# Redesigning an antibody interface with IscA

The target was the Fe-S cluster assembly iron-binding protein IscA from Bacillota.

Target sequence: MIVITEKAINFLNKKGRREVIIEYPEYRASCECAFVQVPEIFAKKPKTEENYCKTVVDGVEVFLSKQVALPAENDVTIDLDSFLGIKSLTVSGFKSED

Starting antibody Fv, numbered sequentially along each chain: VH: QVQLVQSGAEVKKPGSSVKVSCKASGGSYGLTVRSWVRQAPGQGLEWMGWIIPETGTTNYAQKFQGRVIITADESSNTAYMELNSLKSEDTAVYYCAKYTRVVTVIDGRFRYEQTAIWGQGTMVTVSS VL: DIVLTQTPLSLPVSLGDQASISCRSSQSILDDDGDNELHWYLQKPGQSPKLLIYKASNRASGVPDRFSGSGSGTDFTLKISRVEAEDLGVYFCSQTDSKPVFTFGAGTKLELK

Computed backbone of the complex, before any changes:
């Protein structure tokens, strides 16, 4: 199940956004070393919906990439993190192997 | 391991400008901020400004607004700080710092953490 | 403008002592989302500063667990459970507000008696 915290909803409302994407980011060309792929969240609308499963959580359209597996035993949480006063969405609850 | 290497010490006359470089070794996977902080001899730390290299977004301390220009070159992984209209009070060690939000794995789950790495410092002396 | 006041300015200790350093903000830095952007640095003699604690209580990578941070709003504390020789130097607190703008405290010198 996907849950979204109140502070993440408030952040999206302040930005005038109602859509988020959860997906594996593209490989970064500046590092050719193997690194762990982790799902990330972006406050944007997908260009096309064909590779996503759409759900609505507390009035937010969540576009989950078909390549991202939801865990069966716990919730996935959309939350807000602060980095040097810069606010951004985070997503947690995924396991490292998939 | 990531290191920040700054350009060498400089001696400047009042009214001139200085541009200090800060090259990072190694890549980064997360949101990154490059920050500049100075320290006058025997004094504390004074923040000057920062840049988000990915977007070019900058923010400057009010004291330096109009005199400082912070830039970044993503292709060379280098940030720059230029301070204009130098005065003797600008004599200090100038530090760059790189802050990164990273993802780590703890107990088989992903966690967000923050890191910071500082350069070795660049002494800038302003004297007649 | 936010002012950070550190106390004490000098803290003489013996190795193995517990040490406690205070940072007080002129106004609350607890934001609407429950974040305190209050950070602690150590500057060892002749070295650049090193991040110890971010967001009041989170240890940076590689920082020993004898360092702990606490507090919220206006009052923040850095504790060292057992001071070692490598811990000597000047400790700075720092904050980032929502603009964002950084400020630093004046520093606390941890030194041998």

All structures here were modelled, and their effects on binding were predicted rather than measured.

## Mutant 1

Heavy L31F/light D35L ranked worse than the starting design, which remained the incumbent. In CDR-H1, phenylalanine touched target F83 and I86 just as leucine had. In CDR-L1, leucine still lay against target S82 but could not keep aspartate's salt bridge to K87, a possible cost.

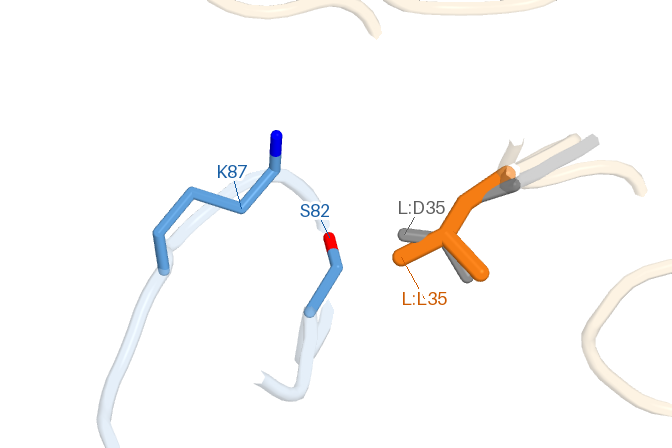
Light D35L beside target S82 and K87, with the old side chain gray, the new one orange and target residues blue. The close-ups each come from a single predicted structure, whose polar contacts are dashed; only those that persist from model to model count as bonds in the text.

## Mutant 2

With heavy G108P/light D31N, computed binding went down. Heavy G108, in CDR-H3, had hydrogen-bonded backbone to backbone with target S96. Proline, which lacks an amide hydrogen and restricts the backbone, lost that pairing. Light N31 exchanged a salt bridge to target K87 for a hydrogen bond to S82.

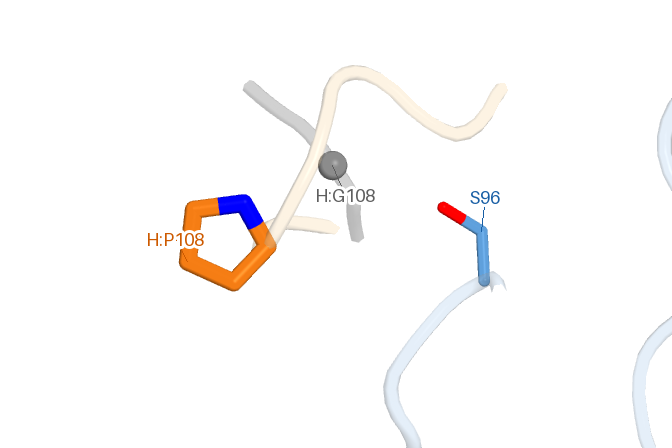
Heavy G108P near target S96.

## Mutant 3

Heavy F110Y/light D31H ranked worse. Heavy F110 had rested against target V36, V38, P39 and F94 through S96. Tyrosine kept only V38 and F94, and the nearby heavy G108 backbone pairing disappeared, suggesting that the hydroxyl disturbed the loop. Light H31 lost the bridge to target K87, although light D32 formed one instead.

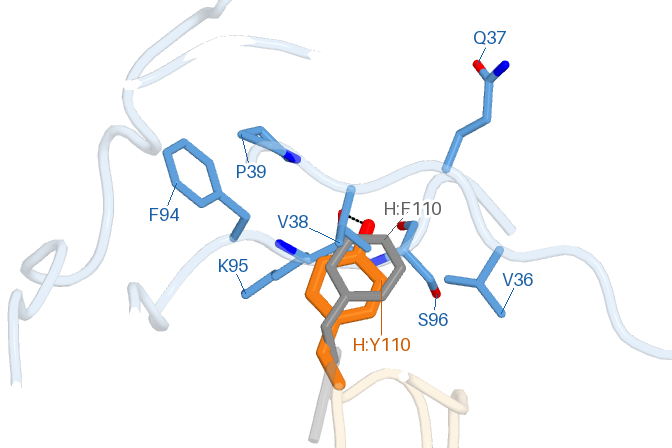
Heavy F110Y among target V36, V38, P39 and F94 through S96.

## Mutant 4

Heavy Y29P/heavy R109G ranked about level with the incumbent and was not kept. Proline gave up packing against target F35, while glycine abandoned arginine's hydrogen bonds to target N74 and G93. Arginine had also sat near the positive target K95, so relief of repulsion may have offset the losses.

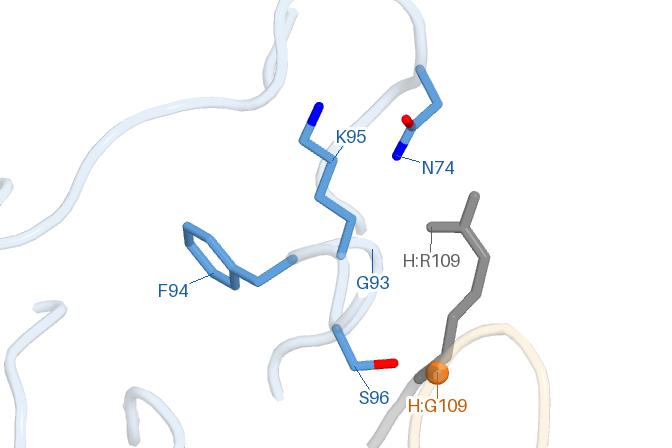
Heavy R109G near target N74 and G93 through S96.

## Mutant 5

Heavy V33I/heavy R109Y ranked better and became the incumbent. The larger isoleucine in CDR-H1 extended its contact from target L84 to F83 and I86. Tyrosine kept a hydrogen bond to target N74 and lay against G93 and K95 without arginine's positive charge. Either mutation could have supplied the gain.

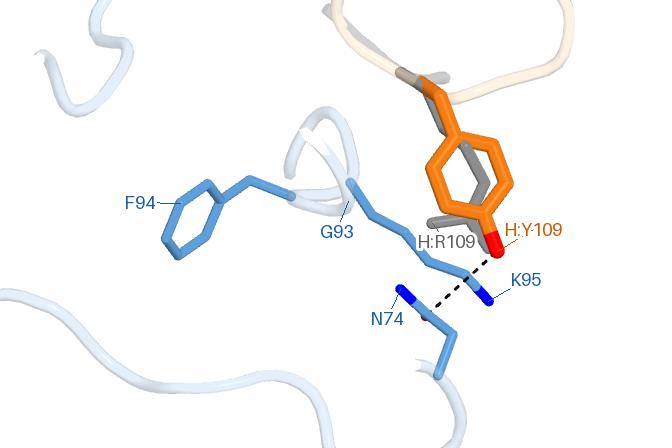
Heavy R109Y beside target N74, G93, F94 and K95.

## Mutant 6

Computed binding fell with heavy F110M/light E37H. Methionine retained only target V38 and F94 from phenylalanine's broad footprint and lost a backbone bond to F94. Light E37, in CDR-L1, had hydrogen-bonded to the backbone of target L84 and G85, an arrangement well suited to a carboxylate. Histidine contacted only S82.

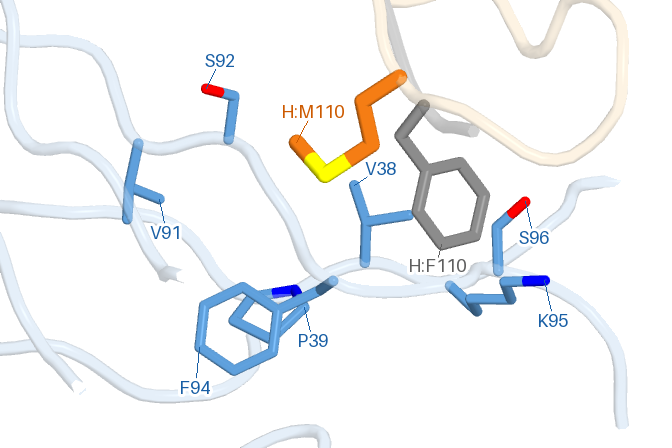
Heavy F110M near target V38, P39 and F94 through S96.

## Mutant 7

Heavy I33L/heavy R101L ranked below the incumbent. Leucine at heavy 33, the same size as isoleucine but differently branched, reached target L84 and no longer F83 or I86. In CDR-H3, L101 still touched target F83 but forfeited arginine's salt bridge to D81 and hydrogen bond to S88.

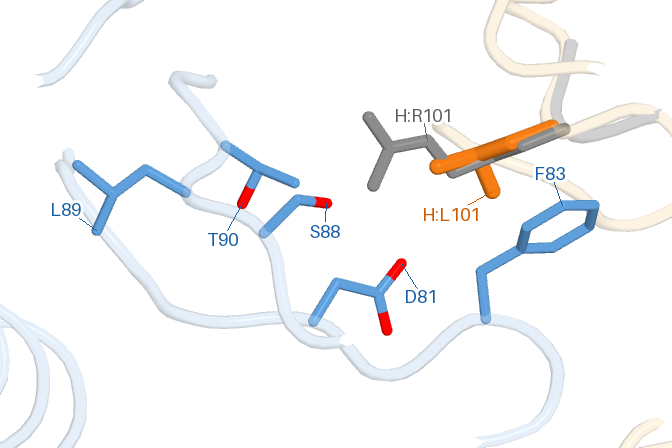
Heavy R101L facing target D81, F83, S88 and T90.

## Mutant 8

For heavy F110S/heavy Q114W, computed binding went up, making this the new incumbent. Serine surrendered the ring's packing but hydrogen-bonded to the backbone of target G93 and F94 through both its hydroxyl and its main chain. Tryptophan kept contact with target F83 and bonded to D81 instead of S82. Heavy W50 also engaged target L84 and I86. Close backbone pairing may have compensated for the lost bulk, though neither mutation was tested alone.

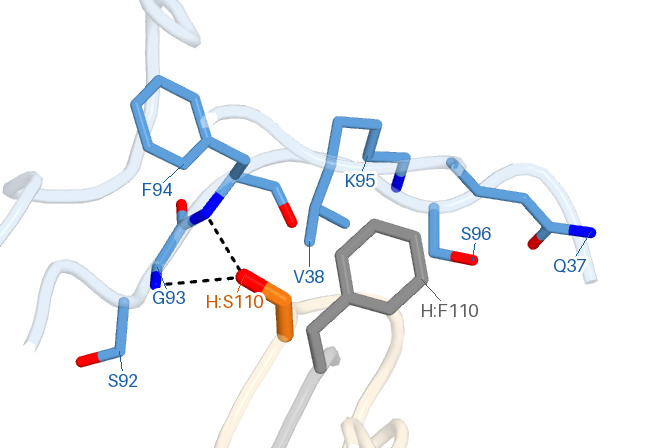
Heavy F110S alongside target V38 and S92 through S96.

## Mutant 9

Light D33E/light Y54H ranked worse. The longer glutamate in CDR-L1 bridged to target K14 as well as K87, though it left K7, and the framework histidine still touched target F83. Light D35 and K55 lost hydrogen bonds to target S82, but the contacts did not clearly explain the decline.

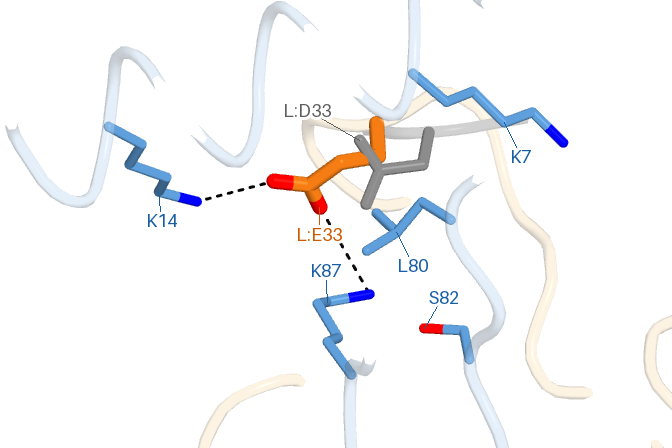
Light D33E among target K7, K14, L80, S82 and K87.

## Mutant 10

Heavy Y99I/heavy S110D/light F102L sent computed binding sharply down. Aspartate lost serine's main-chain pairing with target G93 and F94, keeping only a side-chain bond to G93. Heavy I99 still touched target F83 and L84, but light L102 in CDR-L3 only grazed L84. Both weaker pairing and looser hydrophobic packing probably mattered.

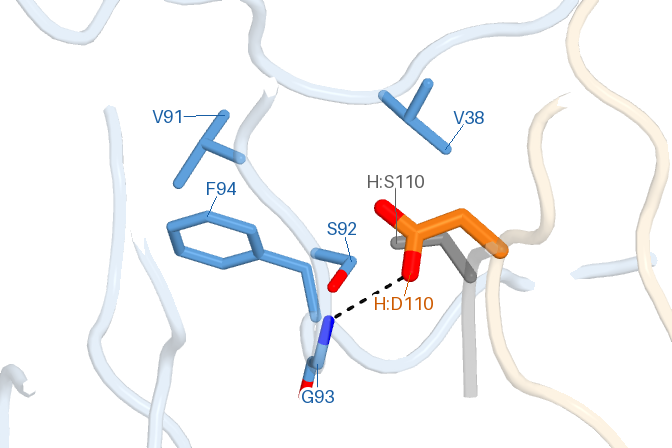
Heavy S110D near target V38 and V91 through F94.

## Mutant 11

Heavy Y109W/light E37D ranked far worse. Tryptophan traded target P71 for F94, while neighboring heavy S110 lost its bonds to G93. Aspartate, a methylene shorter than glutamate, reached the backbone of target G85 but no longer F83 or L84, suggesting that the right charge also needed the right length.

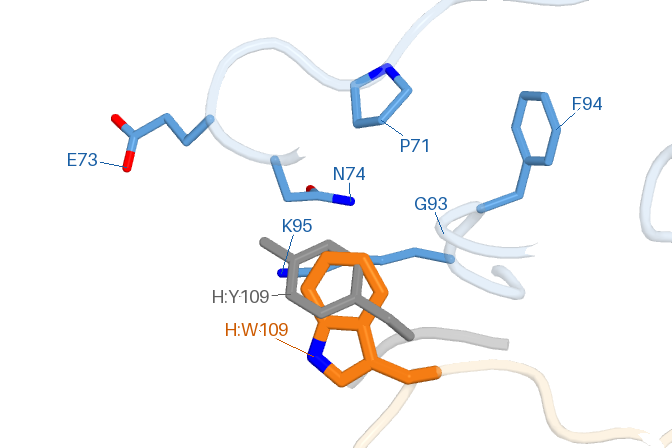
Heavy Y109W beside target P71, N74 and G93 through K95.

## Mutant 12

A large drop in computed binding followed heavy W114Y/light E37H/light Y54T. Tyrosine preserved tryptophan's contacts with target D81 and F83. Histidine again engaged only target S82, losing the backbone bonds to F83 through G85, and threonine lost the packing on F83. The light-chain mutations therefore seemed the likelier causes.

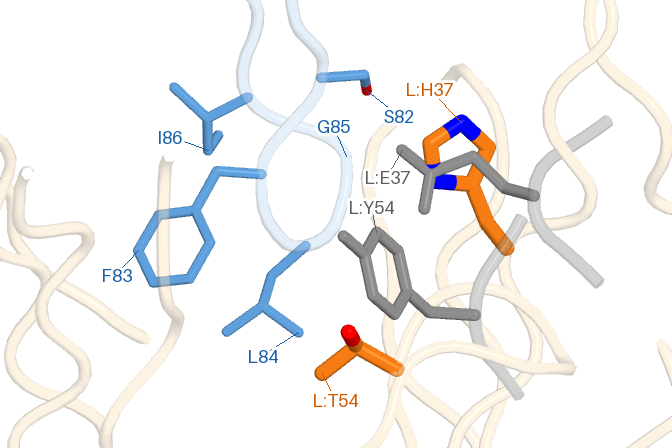
Light E37H/light Y54T around target S82 through I86.

## Mutant 13

Heavy L31I/light H39N ranked far below the incumbent. Heavy 31 was only marginally in contact before and after. Light H39, in CDR-L1, had packed against target F83, whereas the smaller asparagine merely brushed L84. Losing that ring contact was the likeliest cause, though it seemed modest for so large a fall.

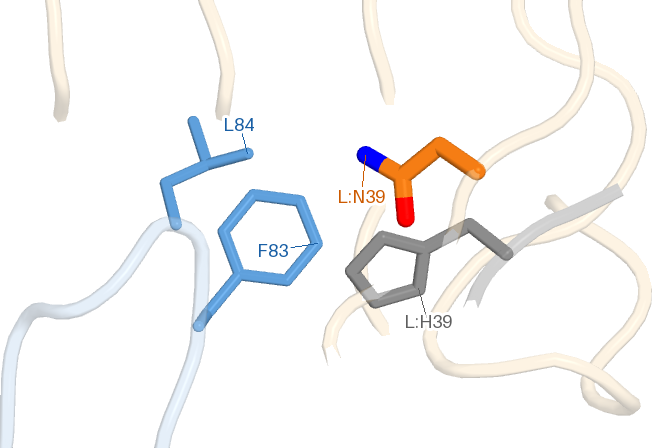
Light H39N near target F83 and L84.

## Mutant 14

Heavy G108L/light K55T lowered computed binding. Like proline earlier, leucine lost the backbone pairing with target S96, hinting that this loop needed glycine's conformational freedom. In CDR-L2, threonine kept a hydrogen bond to the backbone of target S82 but gave up lysine's salt bridge to D81.

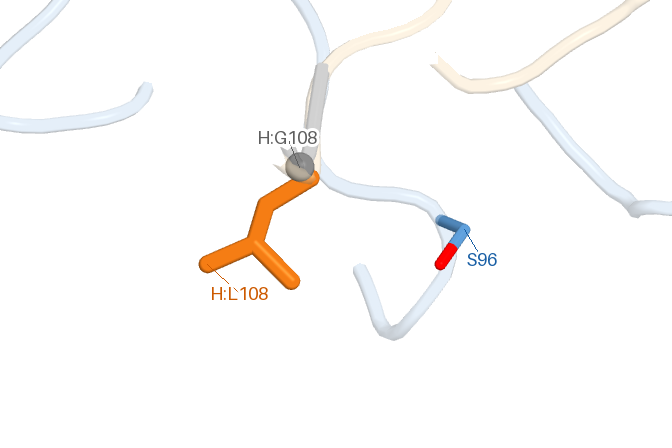
Heavy G108L near target S96.

## Mutant 15

Heavy W50Y/heavy R101L/heavy Y112M ranked much worse. Y50 in CDR-H2 preserved the contacts with target L84 and I86, and M112 in CDR-H3 still touched T90. L101 again lost the polar bonds to target D81 and S88 and now hardly reached T90, making arginine's removal the leading suspect.

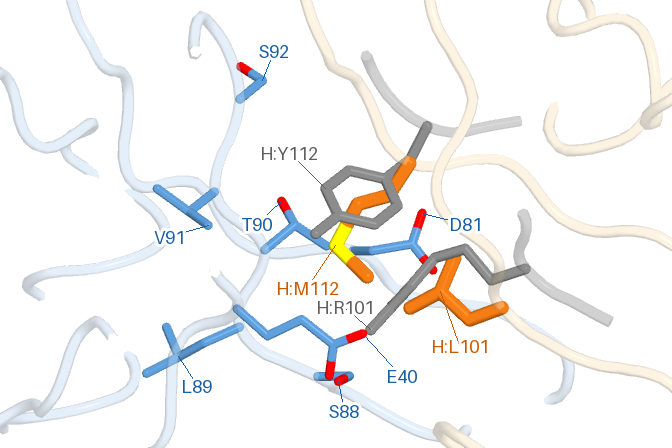
Heavy Y112M/heavy R101L around target D81, S88 and T90.

## Mutant 16

Computed binding was essentially unchanged by heavy G27V/light D31L, and the incumbent stayed. Glycine in CDR-H1 had only skimmed target C33, and valine made no lasting contact. Leucine removed a salt bridge to target K87. That bridge thus appeared dispensable here, perhaps because light D33 also paired with the lysine.

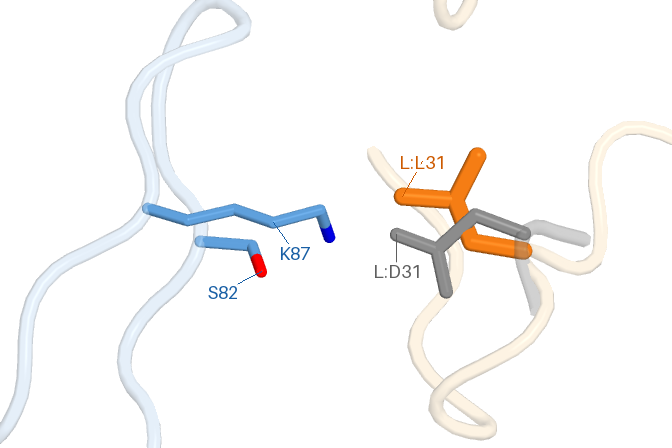
Light D31L beside target S82 and K87.

## Mutant 17

Heavy V105Y/light D33Y/light D35N ranked better and replaced the incumbent. Heavy Y105 touched target S96 as valine had. Light Y33 gave up the bridge to target K87 but spread across helical N10, F11 and K14, plus L80 and K87. Light N35 replaced a salt bridge to target K7 with a hydrogen bond. New bridges also joined heavy E54 to target R28 and light D32 to target K14. The broader aromatic packing plausibly helped, but was not isolated.

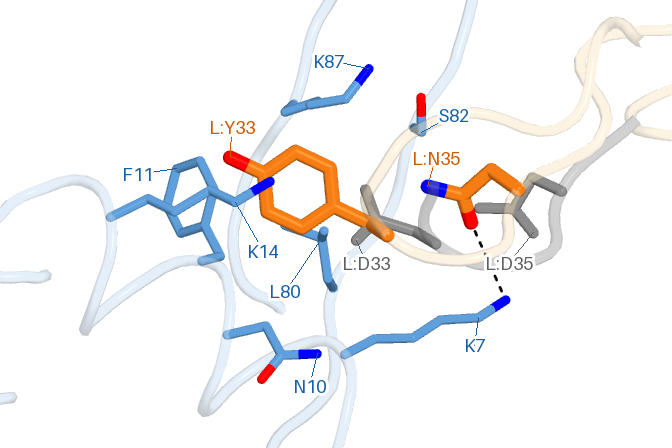
Light D33Y/light D35N among target K7, N10, F11, K14, L80, S82 and K87.

## The resulting design

The best design carried heavy V33I/V105Y/R109Y/F110S/Q114W and light D33Y/D35N. It ranked far better than the start, with a confidently predicted interface.

Final sequence: VH: QVQLVQSGAEVKKPGSSVKVSCKASGGSYGLTIRSWVRQAPGQGLEWMGWIIPETGTTNYAQKFQGRVIITADESSNTAYMELNSLKSEDTAVYYCAKYTRVVTYIDGYSRYEWTAIWGQGTMVTVSS VL: DIVLTQTPLSLPVSLGDQASISCRSSQSILDDYGNNELHWYLQKPGQSPKLLIYKASNRASGVPDRFSGSGSGTDFTLKISRVEAEDLGVYFCSQTDSKPVFTFGAGTKLELK

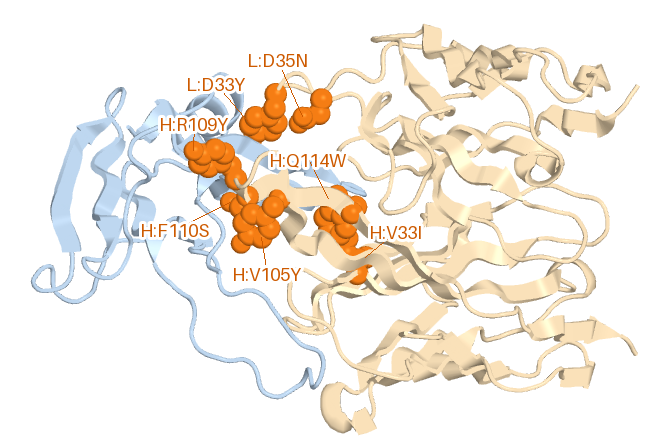
The final complex, with the target pale blue, the antibody pale orange and side chains differing from the start shown as orange spheres.

## What IscA wants from a binder

Because mutations came in groups, these preferences are inferred. The predictions favored surrounding target F83, L84 and I86 with hydrophobic or ring-bearing side chains: heavy I33, W50, Y99 and W114, and light H39, Y54 and F102. Beside that patch, they favored the long carboxylate of light E37 on the target backbone, and positive heavy R101 and light K55 against target D81.

Along target G93 through S96, they favored backbone pairing by small residues, heavy G108 and S110, with uncharged Y109 between them. At the target helix bearing K7 through K14, the preferred combination was aromatic light Y33 with neutral, polar N35, even at the cost of salt bridges.

The modelled results argued against replacing heavy G108, stripping the charge from heavy R101, putting aspartate at heavy 110, shortening or replacing light E37, and shrinking the rings around target F83 and L84.